The target was a DUF4367 domain-containing protein from Faecalibacterium: IEMQLTYQMDGEPLEQLPNGYSDHYVPDGFERDYERGYDNEISFLHAYVDANDKSIFYYVDCSVIQDYGQIETFDNEHTVYERIKVGTADATLGTNNSGGRTGYVLVWEKDGISHTIIGKISREELLRIAESIS

The starting binder was a nanobody, numbered sequentially along its chain: DVQLVESGGGLVQAGGSLRLSCAASGFAIYESLMYWGRQAPGKGREWVSGIKWYVGETYYADSVKGRFTISRDNAKNTLYLQMNNLKPEDTALYYCARMDVWDGGKLYWGQGTQVTVSS

Computed backbone of the complex, before any changes:
């Protein structure tokens, strides 16, 4: 079974990310993992690992939207989805409880940029990271 | 068990083309962050291209943009890298990799397939 999410245009199209666009909050104890990720003019993926427990990991993925109306599909067998807000933006939050530690995926679109945060961090920290992206 | 098996490497002259394949088993490739990396002799590993999980958006390192194309066939559970206009600096062991976001970001990769580009 497939859950479908659609990005909607909520602003003018962009050719590249704004200068300095990034996540600006990193939870205490996490370090940037430069071996996992990329960064260019239209997108980035920033990966972070807990300094004391390598199994605790999250990443932040932001991309200029280039194909509006595209459909994202998510596994619903182990993930429960709900609608929430990130600031004024509508967002979809998936909660995954497999493996004994709760993980989250958060997806939203704002100002022509697609945002995804995923990993096994607290819901509160995930939302702080999301609100820090500018 | 998770397995990644690369194939399609070989010796090719500069300007030539190769198509790499990565057959995956033990997981569905559209539910993972999948990418191709490479390692040239005496160098560290280098990210080459990635494909975003469910939507299939693609990403490329600047050094290969416009020449390489990543794609996938979800029905065959196989990832591809089409490499065109190859240069001697593309010589490397190419491997596909999976990042398991639900298991601590654990990386899985295959043994790799050698690509050698003669000048």
């Amino acid at each position: 079974i497939e859950m479908q999410l659609t990005y909607q245009m909520d602003g003018e199209p962009l050719e590249q990310l704004p200068n300095g666009y990034s996540d600006h909050y990193v939870p205490d104890g996490f370090e940037r993992d430069y071996e996992r990720g990329y960064d260019n003019e239209i997108s980035f993926l920033h990966a972070y690992v807990d300094a004391n427990d390598k199994s605790i990991f999250y990443y932040v993925d932001c991309s200029v939207i280039q194909d509006y109306g595209q459909i994202e599909t998510f596994d619903n067998e182990h993930t429960v989805y709900e609608r929430i807000k990130v600031g004024t933006a509508d967002a979809t939050l998936g909660t995954n409880n497999s493996g004994g530690r709760t993980g989250y995926v958060l997806v939203w679109e704002k100002d022509g940029i697609s945002h995804t945060i995923i990993g096994k961090i607290s819901r509160e920290e995930l939302l702080r990271i999301a609100e820090s992206i500018s | 068990d998770v397995q990644l098996v690369e194939s399609g490497g070989g010796l090719v002259q500069a300007g030539g083309s190769l198509r790499l394949s990565c057959a995956a088993s033990g997981f569905a490739i559209y539910e993972s962050l999948m990418y191709w990396g490479r390692q040239a002799p005496g160098k560290g590993r280098e990210w080459v291209s990635g494909i975003k999980w469910y939507v299939g958006e693609t990403y490329y390192a600047d050094s290969v943009k416009g020449r390489f194309t990543i794609s996938r066939d979800n029905a065959k559970n196989t990832l591809y890298l089409q490499m065109n206009n190859l240069k001697p600096e593309d010589t490397a062991l190419y491997y596909c990799a999976r990042m398991d976001v639900w298991d601590g970001g654990k990386l899985y990769w295959g043994q790799g397939t050698q690509v050698t580009v003669s000048s």

However plausible, the structures and binding effects described here were predicted, not measured.

The first variant paired E31A in the binder's CDR1 loop with L107V in CDR3. The starting design had no reliable pose on the target, so neither residue had assignable contacts. Predicted affinity worsened. The variant could not be placed either, leaving the cause unclear, and the starting design remained the parent sequence, the best so far and the basis for further substitutions.

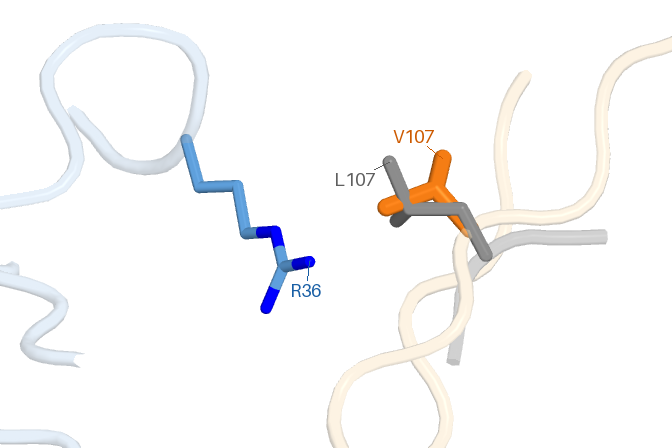
L107V near target R36, with the old side chain gray, the new one orange and the target's residues blue. Each close-up shows one of several predicted models, with close polar atoms joined by dashes; a bond that most other predictions lack is treated as absent in the text.

Next came Y59R in CDR2 and G105W in CDR3, again without known contacts. Carrying both, the binder was predicted to attach less firmly. No dependable structure emerged to explain why.

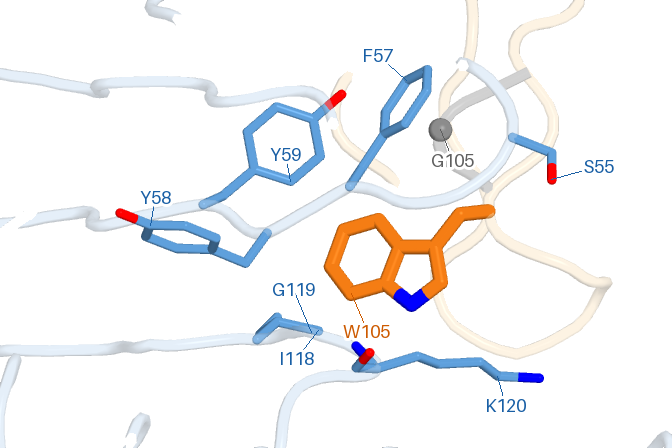
G105W near target F57, Y59 and I118.

Y54F removed a hydroxyl from CDR2, while W102G removed a whole side chain from CDR3. Adding the pair was expected to weaken binding. With the pose still uncertain, neither could be singled out.

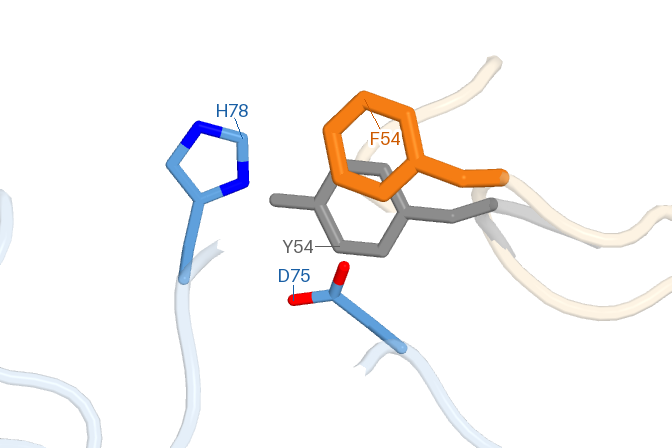
Y54F near target D75 and H78, with the old binder overlaid on the new pose.

V55Y replaced a small, branched CDR2 residue that had no established partners. Predicted affinity improved, and this became the parent sequence. Y55 lay against target L5, Y7, V107, W108 and S114, hydrogen bonding through its backbone to Y7 and through its side chain to the W108 backbone. Tyrosine plausibly suited this largely hydrophobic patch, though removing valine may itself have helped the loop settle.

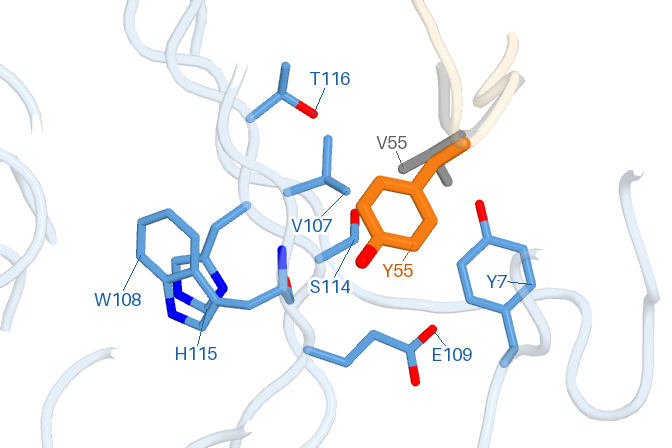
V55Y near target Y7, V107 and W108, with the old binder overlaid on the new pose.

E57D in CDR2 came with D100K in CDR3. E57 had touched target S63 and hydrogen bonded to S114, close to the like-charged D61, while binder D100 had no steady partner. The modelled binder attached less firmly and lost its defined pose. The shorter aspartate may have fallen short of target S114, but the charge reversal could also have mattered.

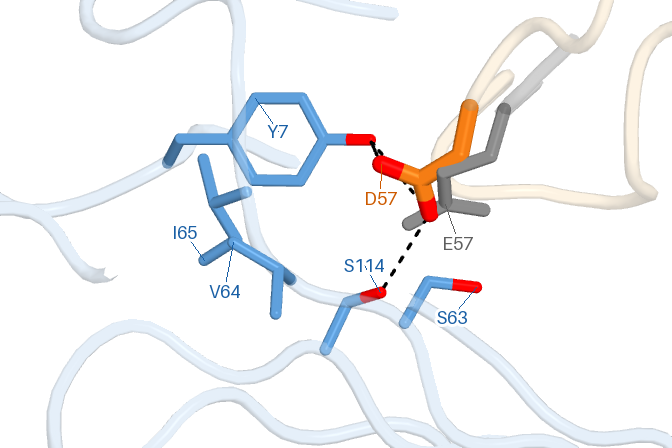
E57D near target S63 and S114.

Y55R exchanged the tyrosine on the patch around target V107, and D100E lengthened the unpartnered acid. Together they were expected to make binding weaker. R55 contacted target L5, T6 and Y7 but missed V107, W108 and S114, and E100 only grazed target Y59. Binder N74 also lost a hydrogen bond to target E72. A charged side chain probably suited the hydrophobic patch poorly, although its effect was not isolated.

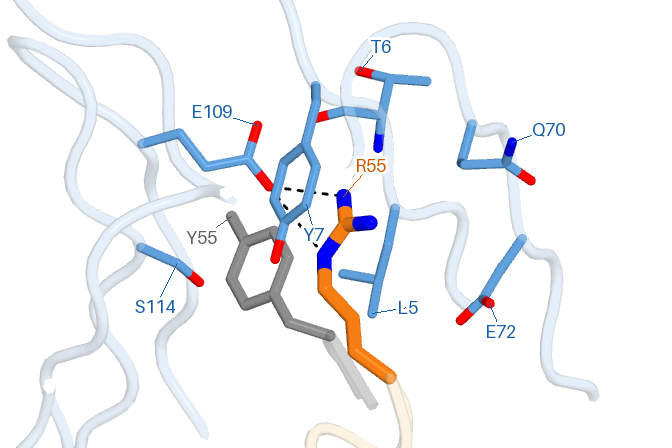
Y55R near target L5, T6 and Y7.

E31R reversed the charge of a CDR1 residue that hydrogen bonded to target N76 and T79. Predicted affinity fell sharply, and no reliable pose remained. Glutamate accepts hydrogen bonds whereas arginine donates them, so this polar site likely preferred an acceptor.

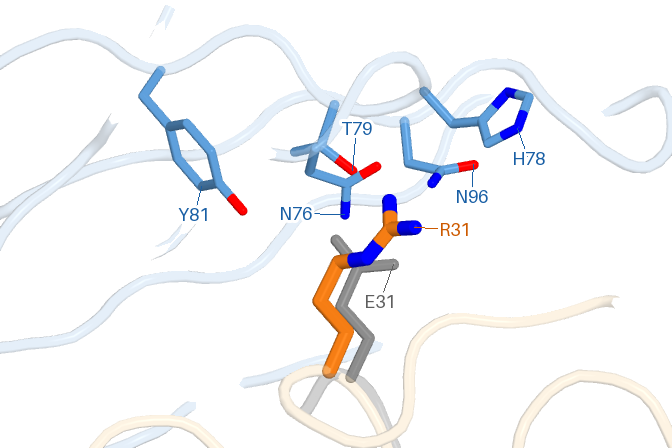
E31R near target N76 and T79, overlaid on the parent's pose.

W53A in CDR2 was combined with G104H in CDR3. W53 had contacted target L45, Y59, D61, T116 and I118, hydrogen bonding to D61, while G104 had brushed target K54, S55 and F57. With both changes, the binder was predicted to hold more firmly, and it became the parent sequence.

A53 scarcely reached target Y59 and T116, while H104 rested on target S55 and hydrogen bonded through its backbone to R36. Elsewhere, binder M99 gained contact with target F57, and binder E57 no longer sat close to target D61. Removing the bulky tryptophan may have let the loops seat better, though neither substitution was tried alone.

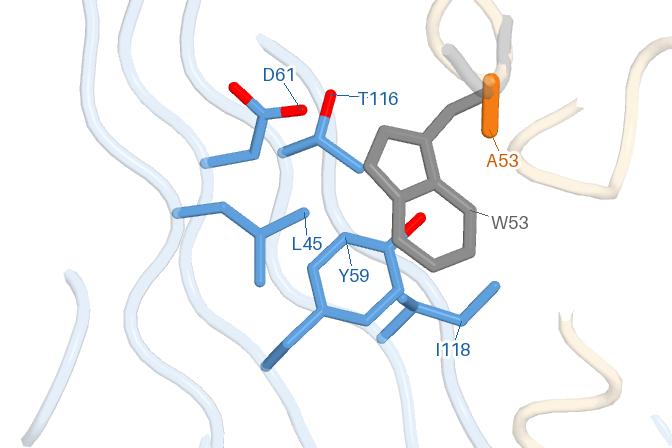
W53A near target L45, Y59, D61 and T116.

Y55A removed the ring lying against target L5, Y7, V107, W108 and S114, while H104G removed the histidine on target S55. Binding was expected to be about the same, and the parent sequence was kept.

A55 touched only target Y7, and binder K52 and Y54 lost packing against target Y38 and L5, respectively. However, G104 made backbone hydrogen bonds with target R36 and S55, and binder L33 reached target L45. Gains may have offset losses, or the ring mattered less than its contacts suggested.

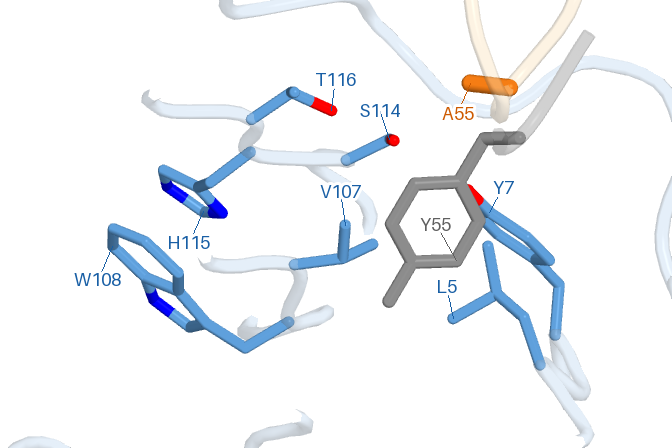
Y55A near target L5, Y7 and W108.

Y30G and W102L each replaced an aromatic residue. In CDR1, Y30 had touched target F74 and hydrogen bonded to the D75 backbone. W102 had nestled against target N96, G103, Y104, I118, G119 and K120. Computed affinity worsened greatly, and the pose became uncertain. Leucine may have been too small to cover the tryptophan's site, but this pair alone could not apportion the loss.

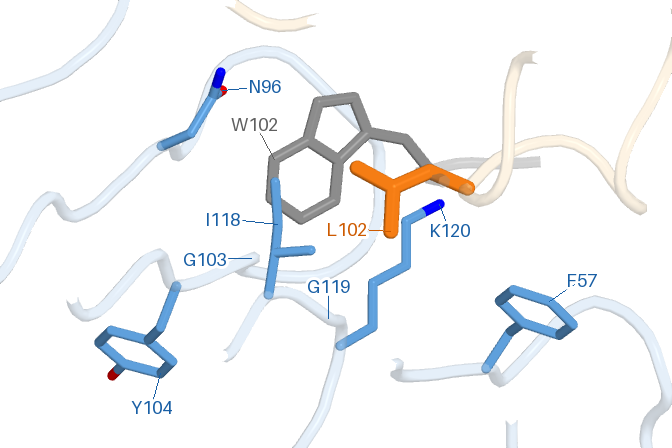
W102L near target N96, Y104, I118 and K120.

K52H altered a CDR2 lysine that formed a salt bridge with target D61 and hydrogen bonds with Y38 and S63. Carrying it, the binder was predicted to attach less firmly. H52 hydrogen bonded to target Y38 and D61, but the salt bridge was gone. Binder Y54 gained contact with target I118, while E57 lost its bond to target S114 and W102 its packing on target K120. Shorter and mostly neutral, histidine was probably a poorer partner for the acid.

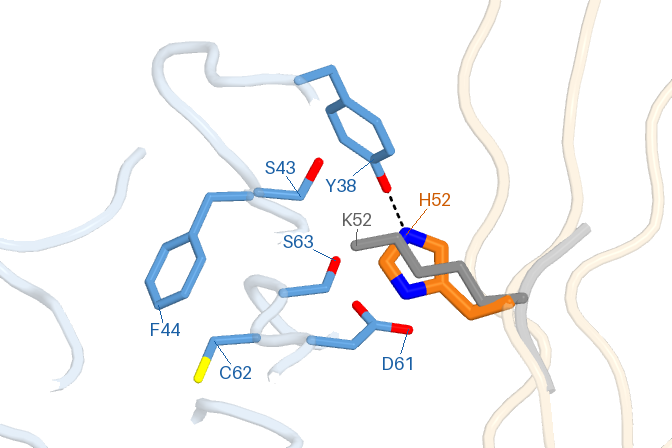
K52H near target Y38, D61 and S63.

M99L and W102R both changed CDR3, where M99 had leaned on target R36, F57 and Y59, and W102 had covered the site around target I118. Adding them was expected to weaken binding greatly. The variant could not be placed reliably. Arginine may have been a poor substitute for a broad ring, especially beside the positive target K120, though M99L could have contributed.

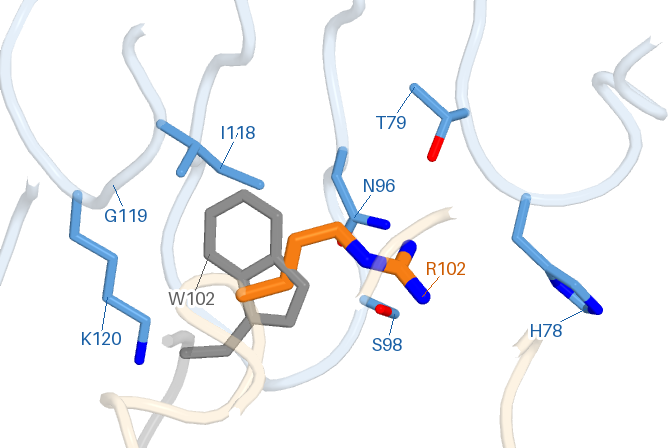
W102R near target N96, I118 and K120, overlaid on the parent's pose.

E31L replaced the glutamate bonded to target T79, and Y55K replaced the tyrosine beside target Y7 and V107. Predicted affinity dropped steeply, with no clear pose. A greasy residue at a polar site and a charge at a hydrophobic one were both plausible causes.

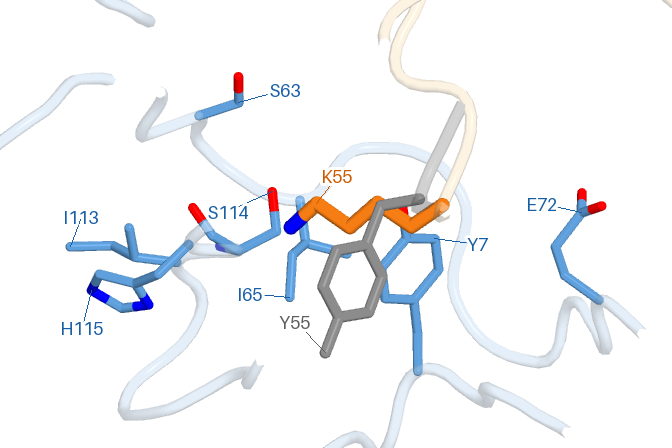
Y55K near target Y7, E72 and S114, overlaid on the parent's pose.

Y54H changed a tyrosine that sat among target L5, F74, Y81, V105 and V107 and hydrogen bonded to Y81. The modelled binder attached far less firmly and had no dependable pose. The smaller, more polar histidine likely could neither fill this hydrophobic pocket nor reproduce the hydroxyl's bond.

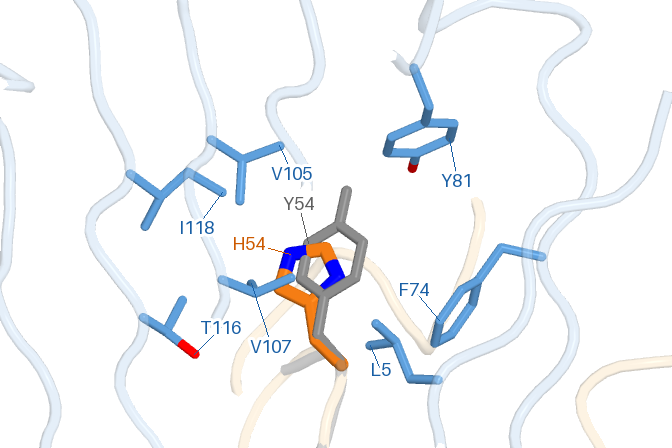
Y54H near target F74, Y81 and V105, overlaid on the parent's pose.

Y30G and H104G removed the side chains resting on target F74 and S55, respectively. Adding both was expected to tighten binding, and this variant became the parent sequence. G30 only skimmed target F74, but its neighbor E31 gained a hydrogen bond to target Y81. G104 kept the backbone bond to target R36 and added one to the S55 backbone.

Glycine's flexibility may have allowed these bonds, though the credit could not be divided. The result also suggested that W102L had driven the earlier loss with Y30G, and that W53A had not needed histidine at 104.

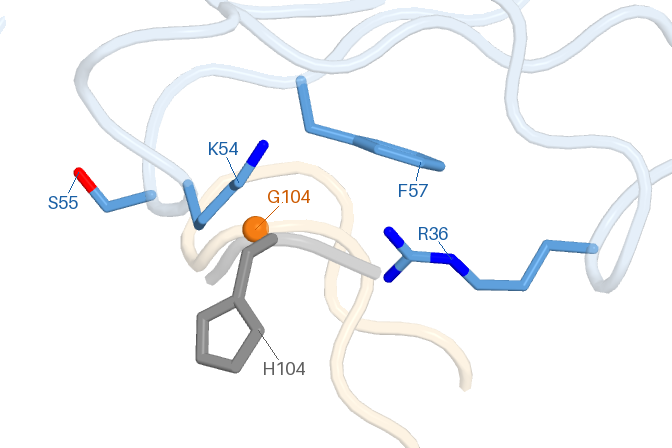
H104G near target R36, K54, S55 and F57.

K52N replaced the lysine paired with target D61, while W102R replaced the tryptophan against target I118, G119 and K120. Predicted affinity was far worse, and no trustworthy pose remained. Losing the salt bridge, the aromatic packing or both was the likely reason.

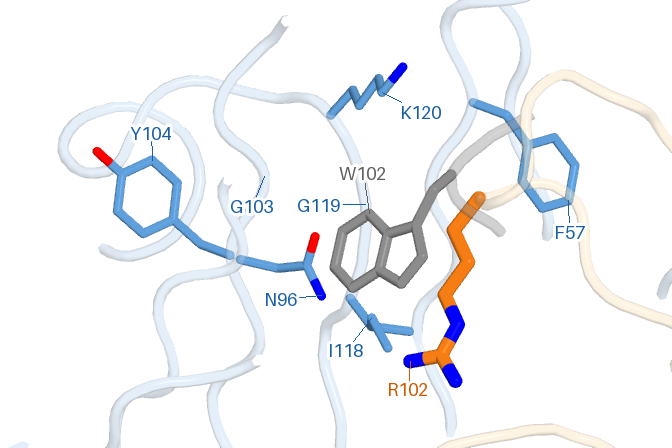
W102R near target Y104, I118 and K120, overlaid on the parent's pose.

The best design overall carried Y30G, W53A and V55Y, with position 104 back at glycine. It had a confidently modelled interface and was predicted to bind far better than the start.

Its sequence was: DVQLVESGGGLVQAGGSLRLSCAASGFAIGESLMYWGRQAPGKGREWVSGIKAYYGETYYADSVKGRFTISRDNAKNTLYLQMNNLKPEDTALYYCARMDVWDGGKLYWGQGTQVTVSS

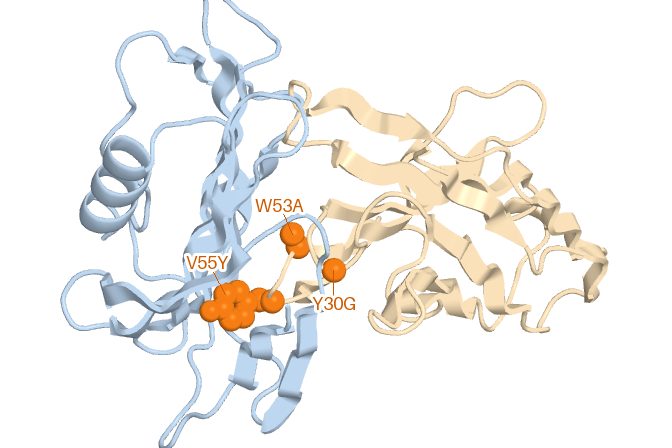
The final complex, with the target pale blue, the binder pale orange and the side chains that differ from the start as orange spheres.

For this target, the predictions favored two aromatic anchors on the binder: Y54 in the pocket lined by target F74, Y81 and V105, and W102 against target I118, G119 and K120. Between loops and target they also favored specific polar pairings, with a positive K52 for target D61 and a hydrogen bond acceptor, E31, for target N76, T79 and Y81. Binder E57 reached target S114, and the hydrophobic M99 and V101 covered target F57 and Y59, although their individual contributions were not tested.

Tyrosine was preferred to valine at binder position 55, while alanine was tolerated there alongside H104G. Small residues suited positions 30, 53 and 104 in the combinations tried, even where larger ones had touched more of the target. The predictions argued against shrinking either anchor or giving up the salt bridge, and every variant with a positive charge at binder position 31, 55 or 102 fared worse.